How does a small helical protein grip a surface where acidic loops lie beside leucines and hydroxyl-bearing side chains? Carboxylates and hydroxyls give up water at a cost when a partner covers them, whereas nonpolar groups benefit from burial. This site, on a carrier domain-containing protein, poses that problem to a minibinder of 86 residues.

Target sequence: MFTIGSTPGIDRHYQRSKKDGPMPSSPYDHTDRSLDMAEVERATIDWLRAELEDPEISAADNFLDIGGHSLAFSRLNKFLADSFTVALDMKVTYDEPLSTAVAKAQPAPSHA

Starting binder sequence: PTYEEIMSGGLTEEEQVHLADAANAFGLILDDIDEYKRTGDPEVRRAIERKVKGMRDFMRASPKLGRRITLLQPILIREFLRRLAQ

In silico complex, binder last:
């Protein structure tokens, strides 16, 4: 072992490959969720515009490029879990447009 | 305080992840500043403005981790300047 700590706080954290295939969801419960996915994207953008005080944020933007950070990401996912029972994947959200991150959102664990 | 103490001392694992993320974001701001100096590109300036505001929001949302970022700044700037010299 050697003392290689020359840039310990500047490394990227997320370089994992995408998972195969989307997680299936119940088709009978998803009627609100299909409308909710379009609504999830709108709600995500509205939430970010308010949180980051930036009315120009769009679904084509990337979360990091608009000034997002991991505390905001955690709060966004809590909001989405509470409101829509979904969560964004951090790697996708950090690497891709917000539209892609919402499209790939996964079911969140039930709080209640 | 040492870099390791700042990054982990008295912090939960979750807090350490958030702090590491913020430290990386600070480095990205420095990278953008260097690019803006070289190019004058207004889109790079816009990205700097958005990321700086994001950093301020982070520090406001977590004063505890914000104080850690303040302690980290001279270390991160020194590392950045070292990279430029290479």

Every verdict on binding here is computed from the interface of a predicted structure, and nothing is measured.

At the start, binder helix 2 places H18 against target S70 and L71, and D21 against target S70 and Y94. Binder helix 3 forms salt bridges from R46 to target E56, from R50 to target D54 and D61, and from K53 to target E53. Further along it, D57 lies near the like charge of target E53, and F58 rests on target H69 and L71. Each round makes one substitution in the parent, the best binder so far.

Problem 1. Evaluate how F58W affects this binder compared with the parent.

Solution. It is predicted to underperform by a wide margin. In helix 3, tryptophan meets target H69 and L71 just as phenylalanine does, and binder K51 gains contact with target L64 and D65. The contacts do not explain the loss, though the larger ring may fit less comfortably.

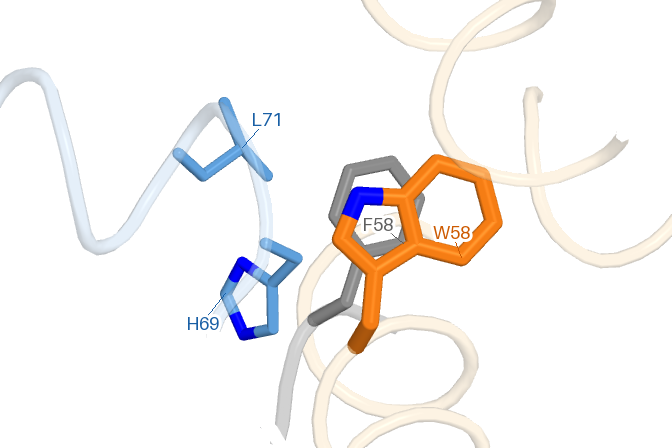
F58W beside target H69 and L71, with the old side chain gray, the new one orange and target residues blue. Each close-up shows one of several predicted models, with close polar atoms joined by dashes; the text goes by what most predictions agree on, which may be fewer bonds.

Problem 2. In the computational model, does H18E tighten or loosen the complex?

Solution. It loosens the modelled complex greatly. H18 in binder helix 2 hydrogen-bonds to target S70 and lies against S70 and L71. With glutamate, the binder cannot be placed reliably. A carboxylate is plausibly a poor neighbor for leucine, especially on an already acidic surface.

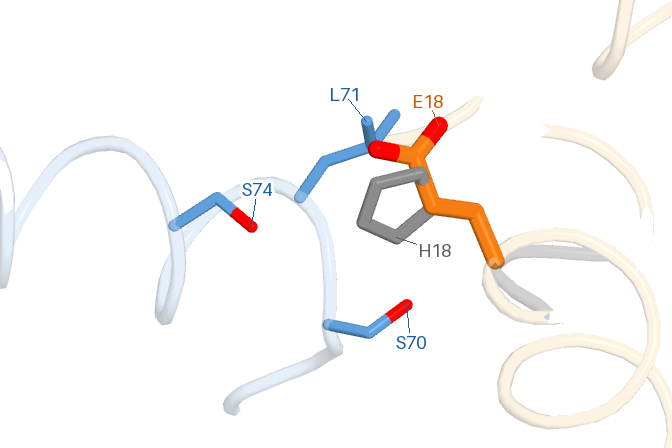
H18E laid onto the parent's pose, with target S70, L71 and S74.

Problem 3. Gain, loss or no change from F58Y?

Solution. A predicted loss. Tyrosine keeps the ring against target H69 and L71, but the binder shifts. Both tyrosine and tryptophan add bulk and a polar group, suggesting that this patch prefers the smaller, wholly nonpolar ring.

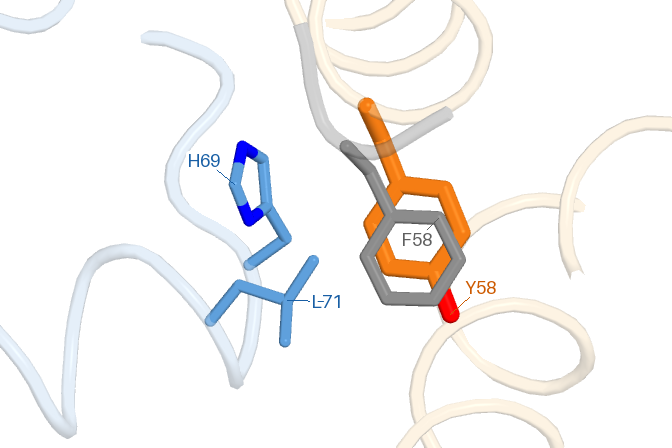
F58Y with target H69 and L71.

Problem 4. Is this binder improved by D31E?

Solution. It appears so in the prediction, and D31E is carried forward. Neither acid makes a lasting target contact from this helix 2 position. The binder shifts, however, bringing its K51 against target L64 and D65. The benefit of the longer side chain is presumably indirect.

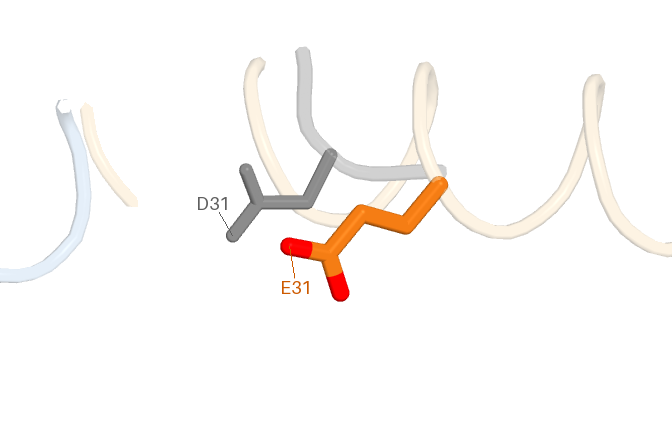
D31E, with no target residue near enough to draw.

Problem 5. In terms of binding, is E49R an improvement or a regression over the parent?

Solution. A predicted regression. Neither glutamate nor arginine consistently reaches the target from this spot in helix 3, so the contacts offer no explanation. Adding positive charge does not automatically help against an acidic site.

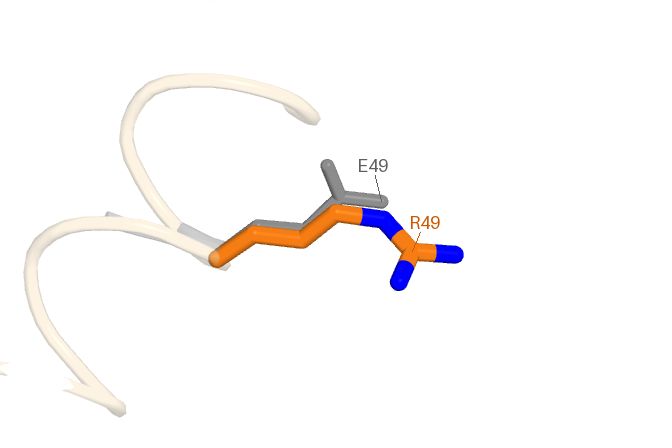
E49R, with no target residue within drawing range.

Problem 6. How should L76Y be ranked against the parent in binding the target?

Solution. Below it, by computation. This position in binder helix 4 has no persistent target partner before or after. The pose shifts, perhaps because tyrosine disturbs the binder's own packing, but the contacts leave the cause open.

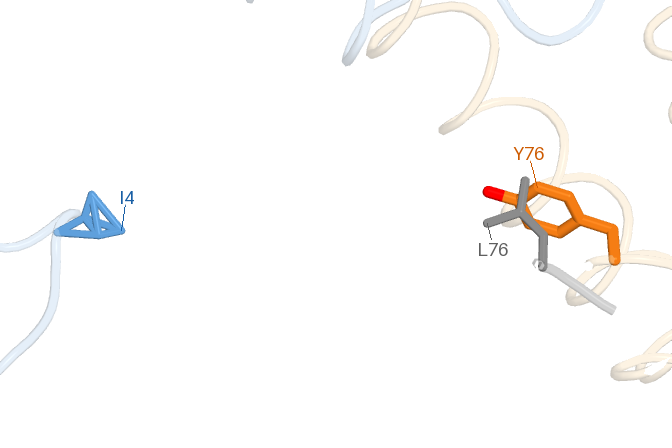
L76Y with target I4.

Problem 7. Evaluate how K53V affects this binder compared with the parent.

Solution. It is expected to fall far short. From helix 3, lysine hydrogen-bonds to the backbone of target L52 and forms a salt bridge with target E53. The valine variant has no dependable docked arrangement, probably because a short hydrocarbon can supply neither interaction.

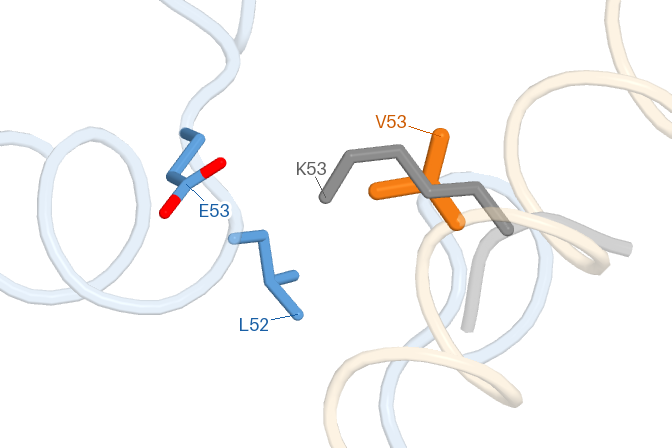
K53V with target L52 and E53.

Problem 8. In the model, does D21G tighten or loosen the complex?

Solution. It loosens the modelled complex severely. The aspartate in binder helix 2 nestles against target S70 and Y94, hydrogen-bonding to their side chains and to the S70 backbone. With glycine, the binder's placement becomes uncertain. Loss of this network is the likely cause, and glycine may also weaken the helix.

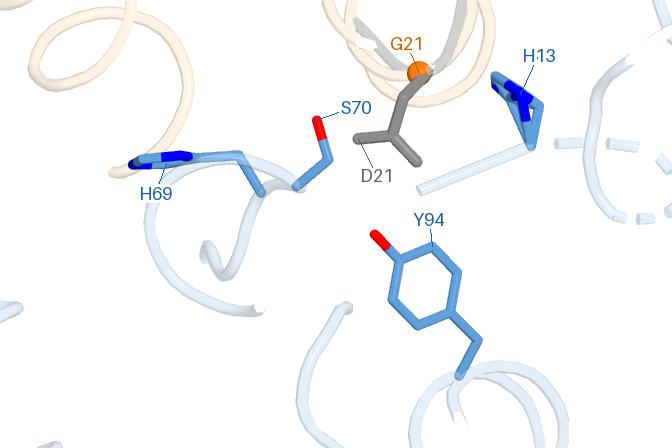
D21G laid onto the parent's pose, with target H13, H69, S70 and Y94.

Problem 9. Gain, loss or no change from K53S?

Solution. A large predicted loss. Serine only grazes target L52, giving up lysine's backbone hydrogen bond and its salt bridge to target E53. As the pose shifts, binder K51 leaves target L64 and D65, while binder D57 meets target L52 and the like-charged E51. Together with valine, this suggests that the position needs length and positive charge.

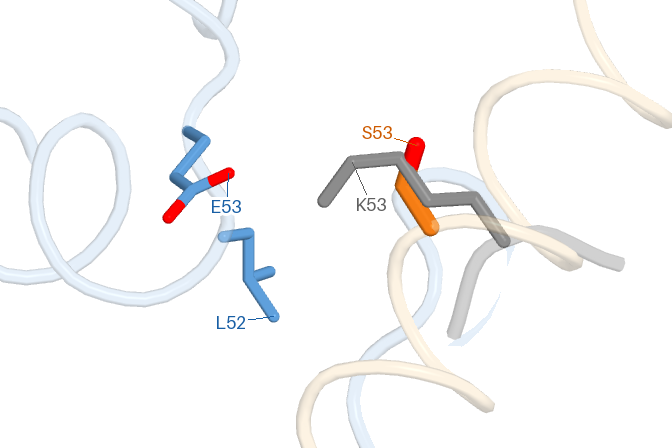
K53S with target L52 and E53.

Problem 10. Is this binder improved by G54R?

Solution. It appears not; predicted binding worsens sharply. The glycine in helix 3 just brushes target G67 and H69, and arginine yields no trustworthy pose. The helix probably passes too close to the target loop to admit a large side chain.

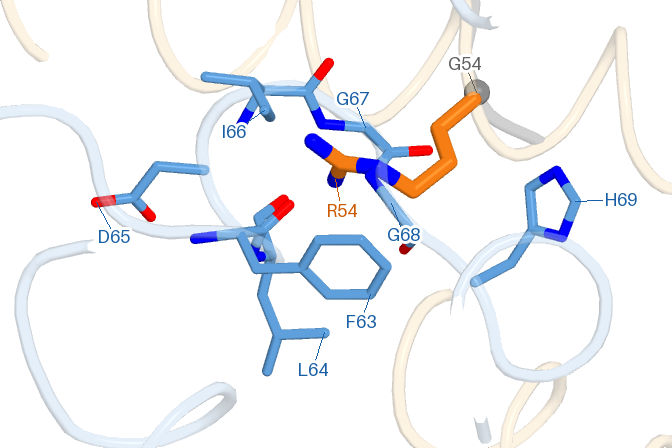
G54R laid onto the parent's pose, with target residues F63 through H69.

Problem 11. Is H18E an improvement or a regression now that the parent carries D31E?

Solution. A large predicted regression. Histidine still bonds to target S70 and leans on L71 in this parent, and glutamate again leaves the docking unresolved. The same chemical mismatch seems to apply in both backgrounds.

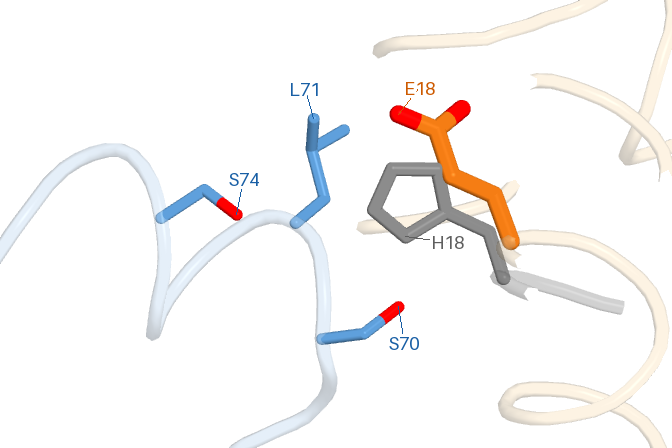
H18E with target S70, L71 and S74.

Problem 12. How should H18N be ranked against the parent?

Solution. Below it in predicted binding. Asparagine retains the hydrogen bond to target S70 but loses histidine's packing against S70 and L71. The binder shifts, its D21 loses a hydrogen bond to target S70, and its K51 no longer rests on target L64 and D65. A neutral amide seems better tolerated than a carboxylate, yet the ring apparently matters too.

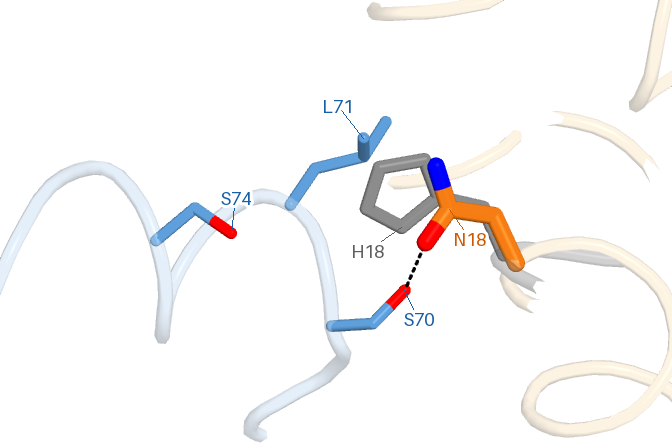
H18N with target S70, L71 and S74.

Problem 13. Evaluate how A47K affects this binder compared with the parent.

Solution. It is predicted to outperform it by far, and A47K joins D31E in the new parent. Alanine in helix 3 scarcely reaches target D65, whereas lysine lies against it in a shifted pose. Added contact and a positive charge near the acid plausibly account for the gain, although K47 forms no salt bridge in this model.

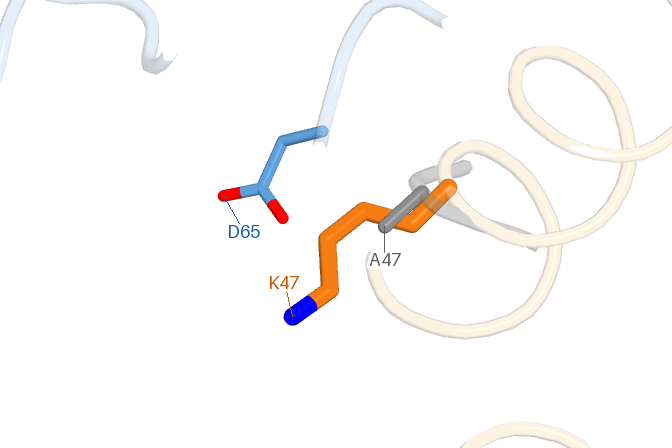
A47K with target D65.

Problem 14. In the model, does D57A tighten or loosen the complex?

Solution. It loosens the modelled complex. Aspartate in helix 3 only skims target H69, while alanine settles on target L52. Nearby, binder K53 gains contact with target D54, the binder G54 backbone hydrogen-bonds to target H69, and binder R60 bonds to the target E51 backbone. However, binder D21 loses side-chain hydrogen bonds to target S70 and Y94, along with its packing against Y94. The losses on helix 2 seem to outweigh these gains.

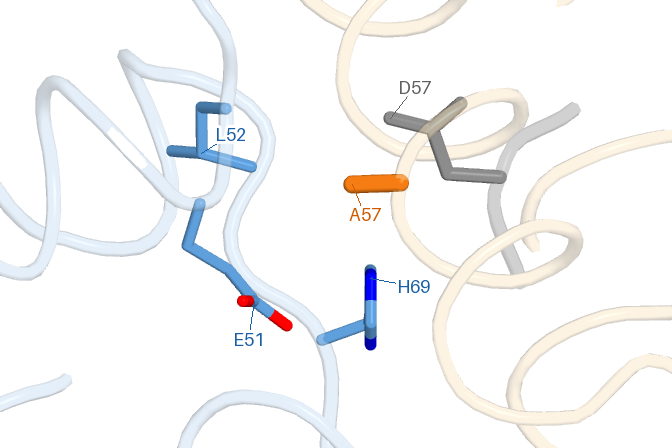
D57A with target E51, L52 and H69.

Problem 15. Gain, loss or no change from L28Y?

Solution. Essentially no predicted change, so the parent stays. Leucine in helix 2 makes glancing contact with target L64, and tyrosine spreads across target I4, G5 and L64. The wider footprint brings no evident benefit, for reasons the contacts do not reveal.

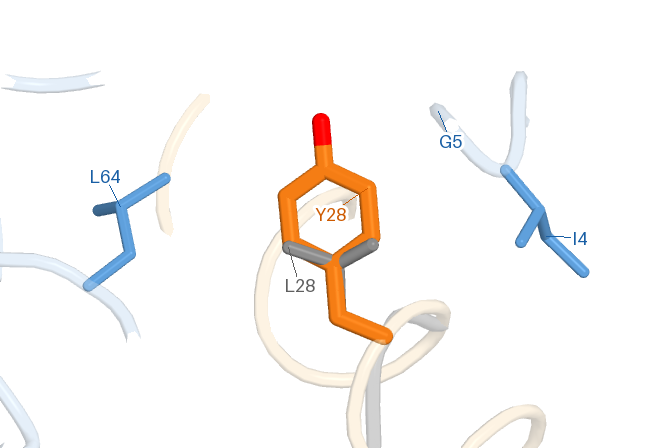
L28Y with target I4, G5 and L64, the parent laid onto the new pose.

Problem 16. Is this binder improved by K51V?

Solution. It appears not; computed binding is much worse. Lysine in helix 3 forms a salt bridge with target D65. Valine instead sits against target L64 and Y94, with the binder docked differently. The charge pair may help set the orientation in a way that nonpolar contact cannot.

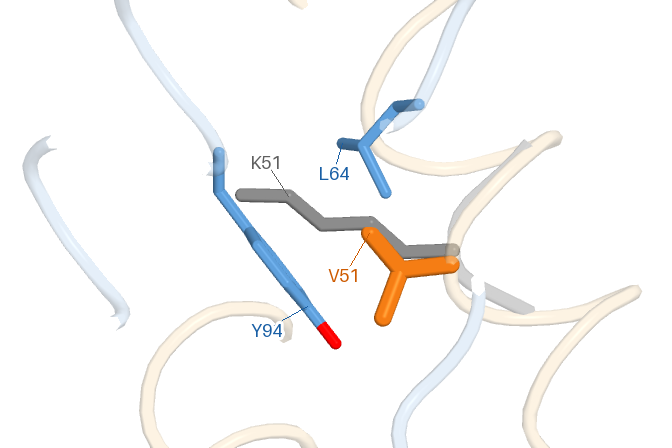
K51V with target L64 and Y94, the parent laid onto the new pose.

Problem 17. In terms of binding, is R50N an improvement or a regression?

Solution. Neither; it is predicted to perform on par and is not kept. Arginine in helix 3 pairs with target D54 and D61 and rests on I66. Asparagine gives up those salt bridges, keeps the I66 contact and hydrogen-bonds to the target D65 backbone. Binder R46 loses its bridge to target E56, while binder K47 gains one to target D65. The exchanges may roughly cancel.

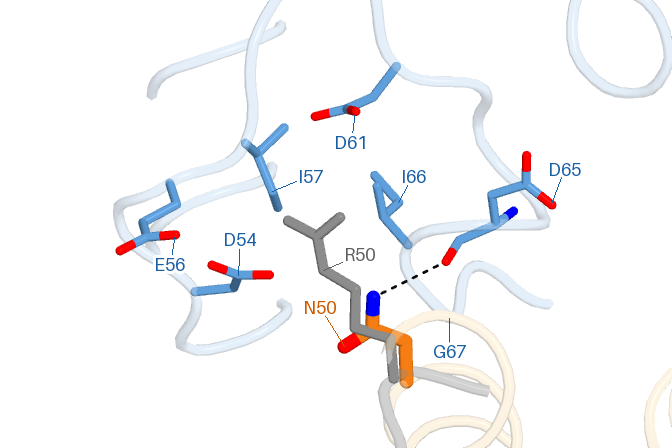
R50N with target D54, E56, D61, D65 and I66 among the residues drawn.

The best design overall is D31E+A47K, predicted to bind far better than the starting binder, with a confidently modelled interface.

Final binder sequence: PTYEEIMSGGLTEEEQVHLADAANAFGLILEDIDEYKRTGDPEVRRKIERKVKGMRDFMRASPKLGRRITLLQPILIREFLRRLAQ

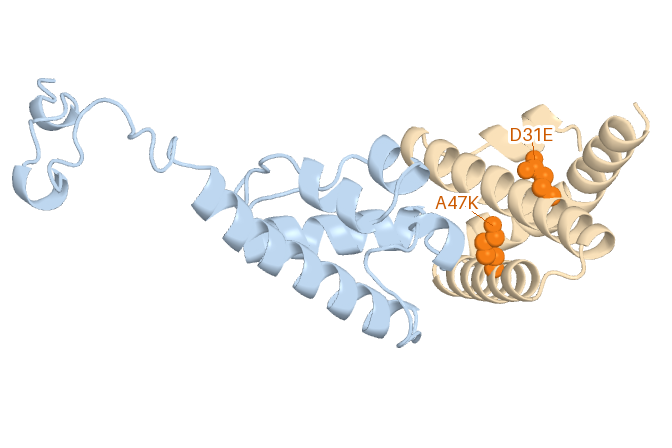
The whole final complex, with the target pale blue, the binder pale orange and the D31E+A47K side chains as orange spheres.

The predictions favor a binder that holds this target with two helices. On helix 2, they favor histidine at 18, combining a hydrogen bond to target S70 with packing against L71, and aspartate at 21 to accept hydrogen bonds from target S70 and Y94. Glutamate is preferred to aspartate at binder position 31, apparently indirectly.

On helix 3, they favor lysines at 47 and 51 beside target D65, lysine at 53 for target L52 and E53, tiny glycine at 54, and phenylalanine at 58 against target H69 and L71. There is more freedom at binder positions 28 and 50, which tolerate tyrosine and asparagine respectively.

The predictions disfavor glutamate or asparagine at binder position 18, glycine at 21, short neutral side chains at 51 or 53, arginine at 54, alanine at 57 and larger rings at 58. Away from the steady contacts, E49R and L76Y also carry a predicted cost. Positive charge seems to serve best where it can reach a particular target acid.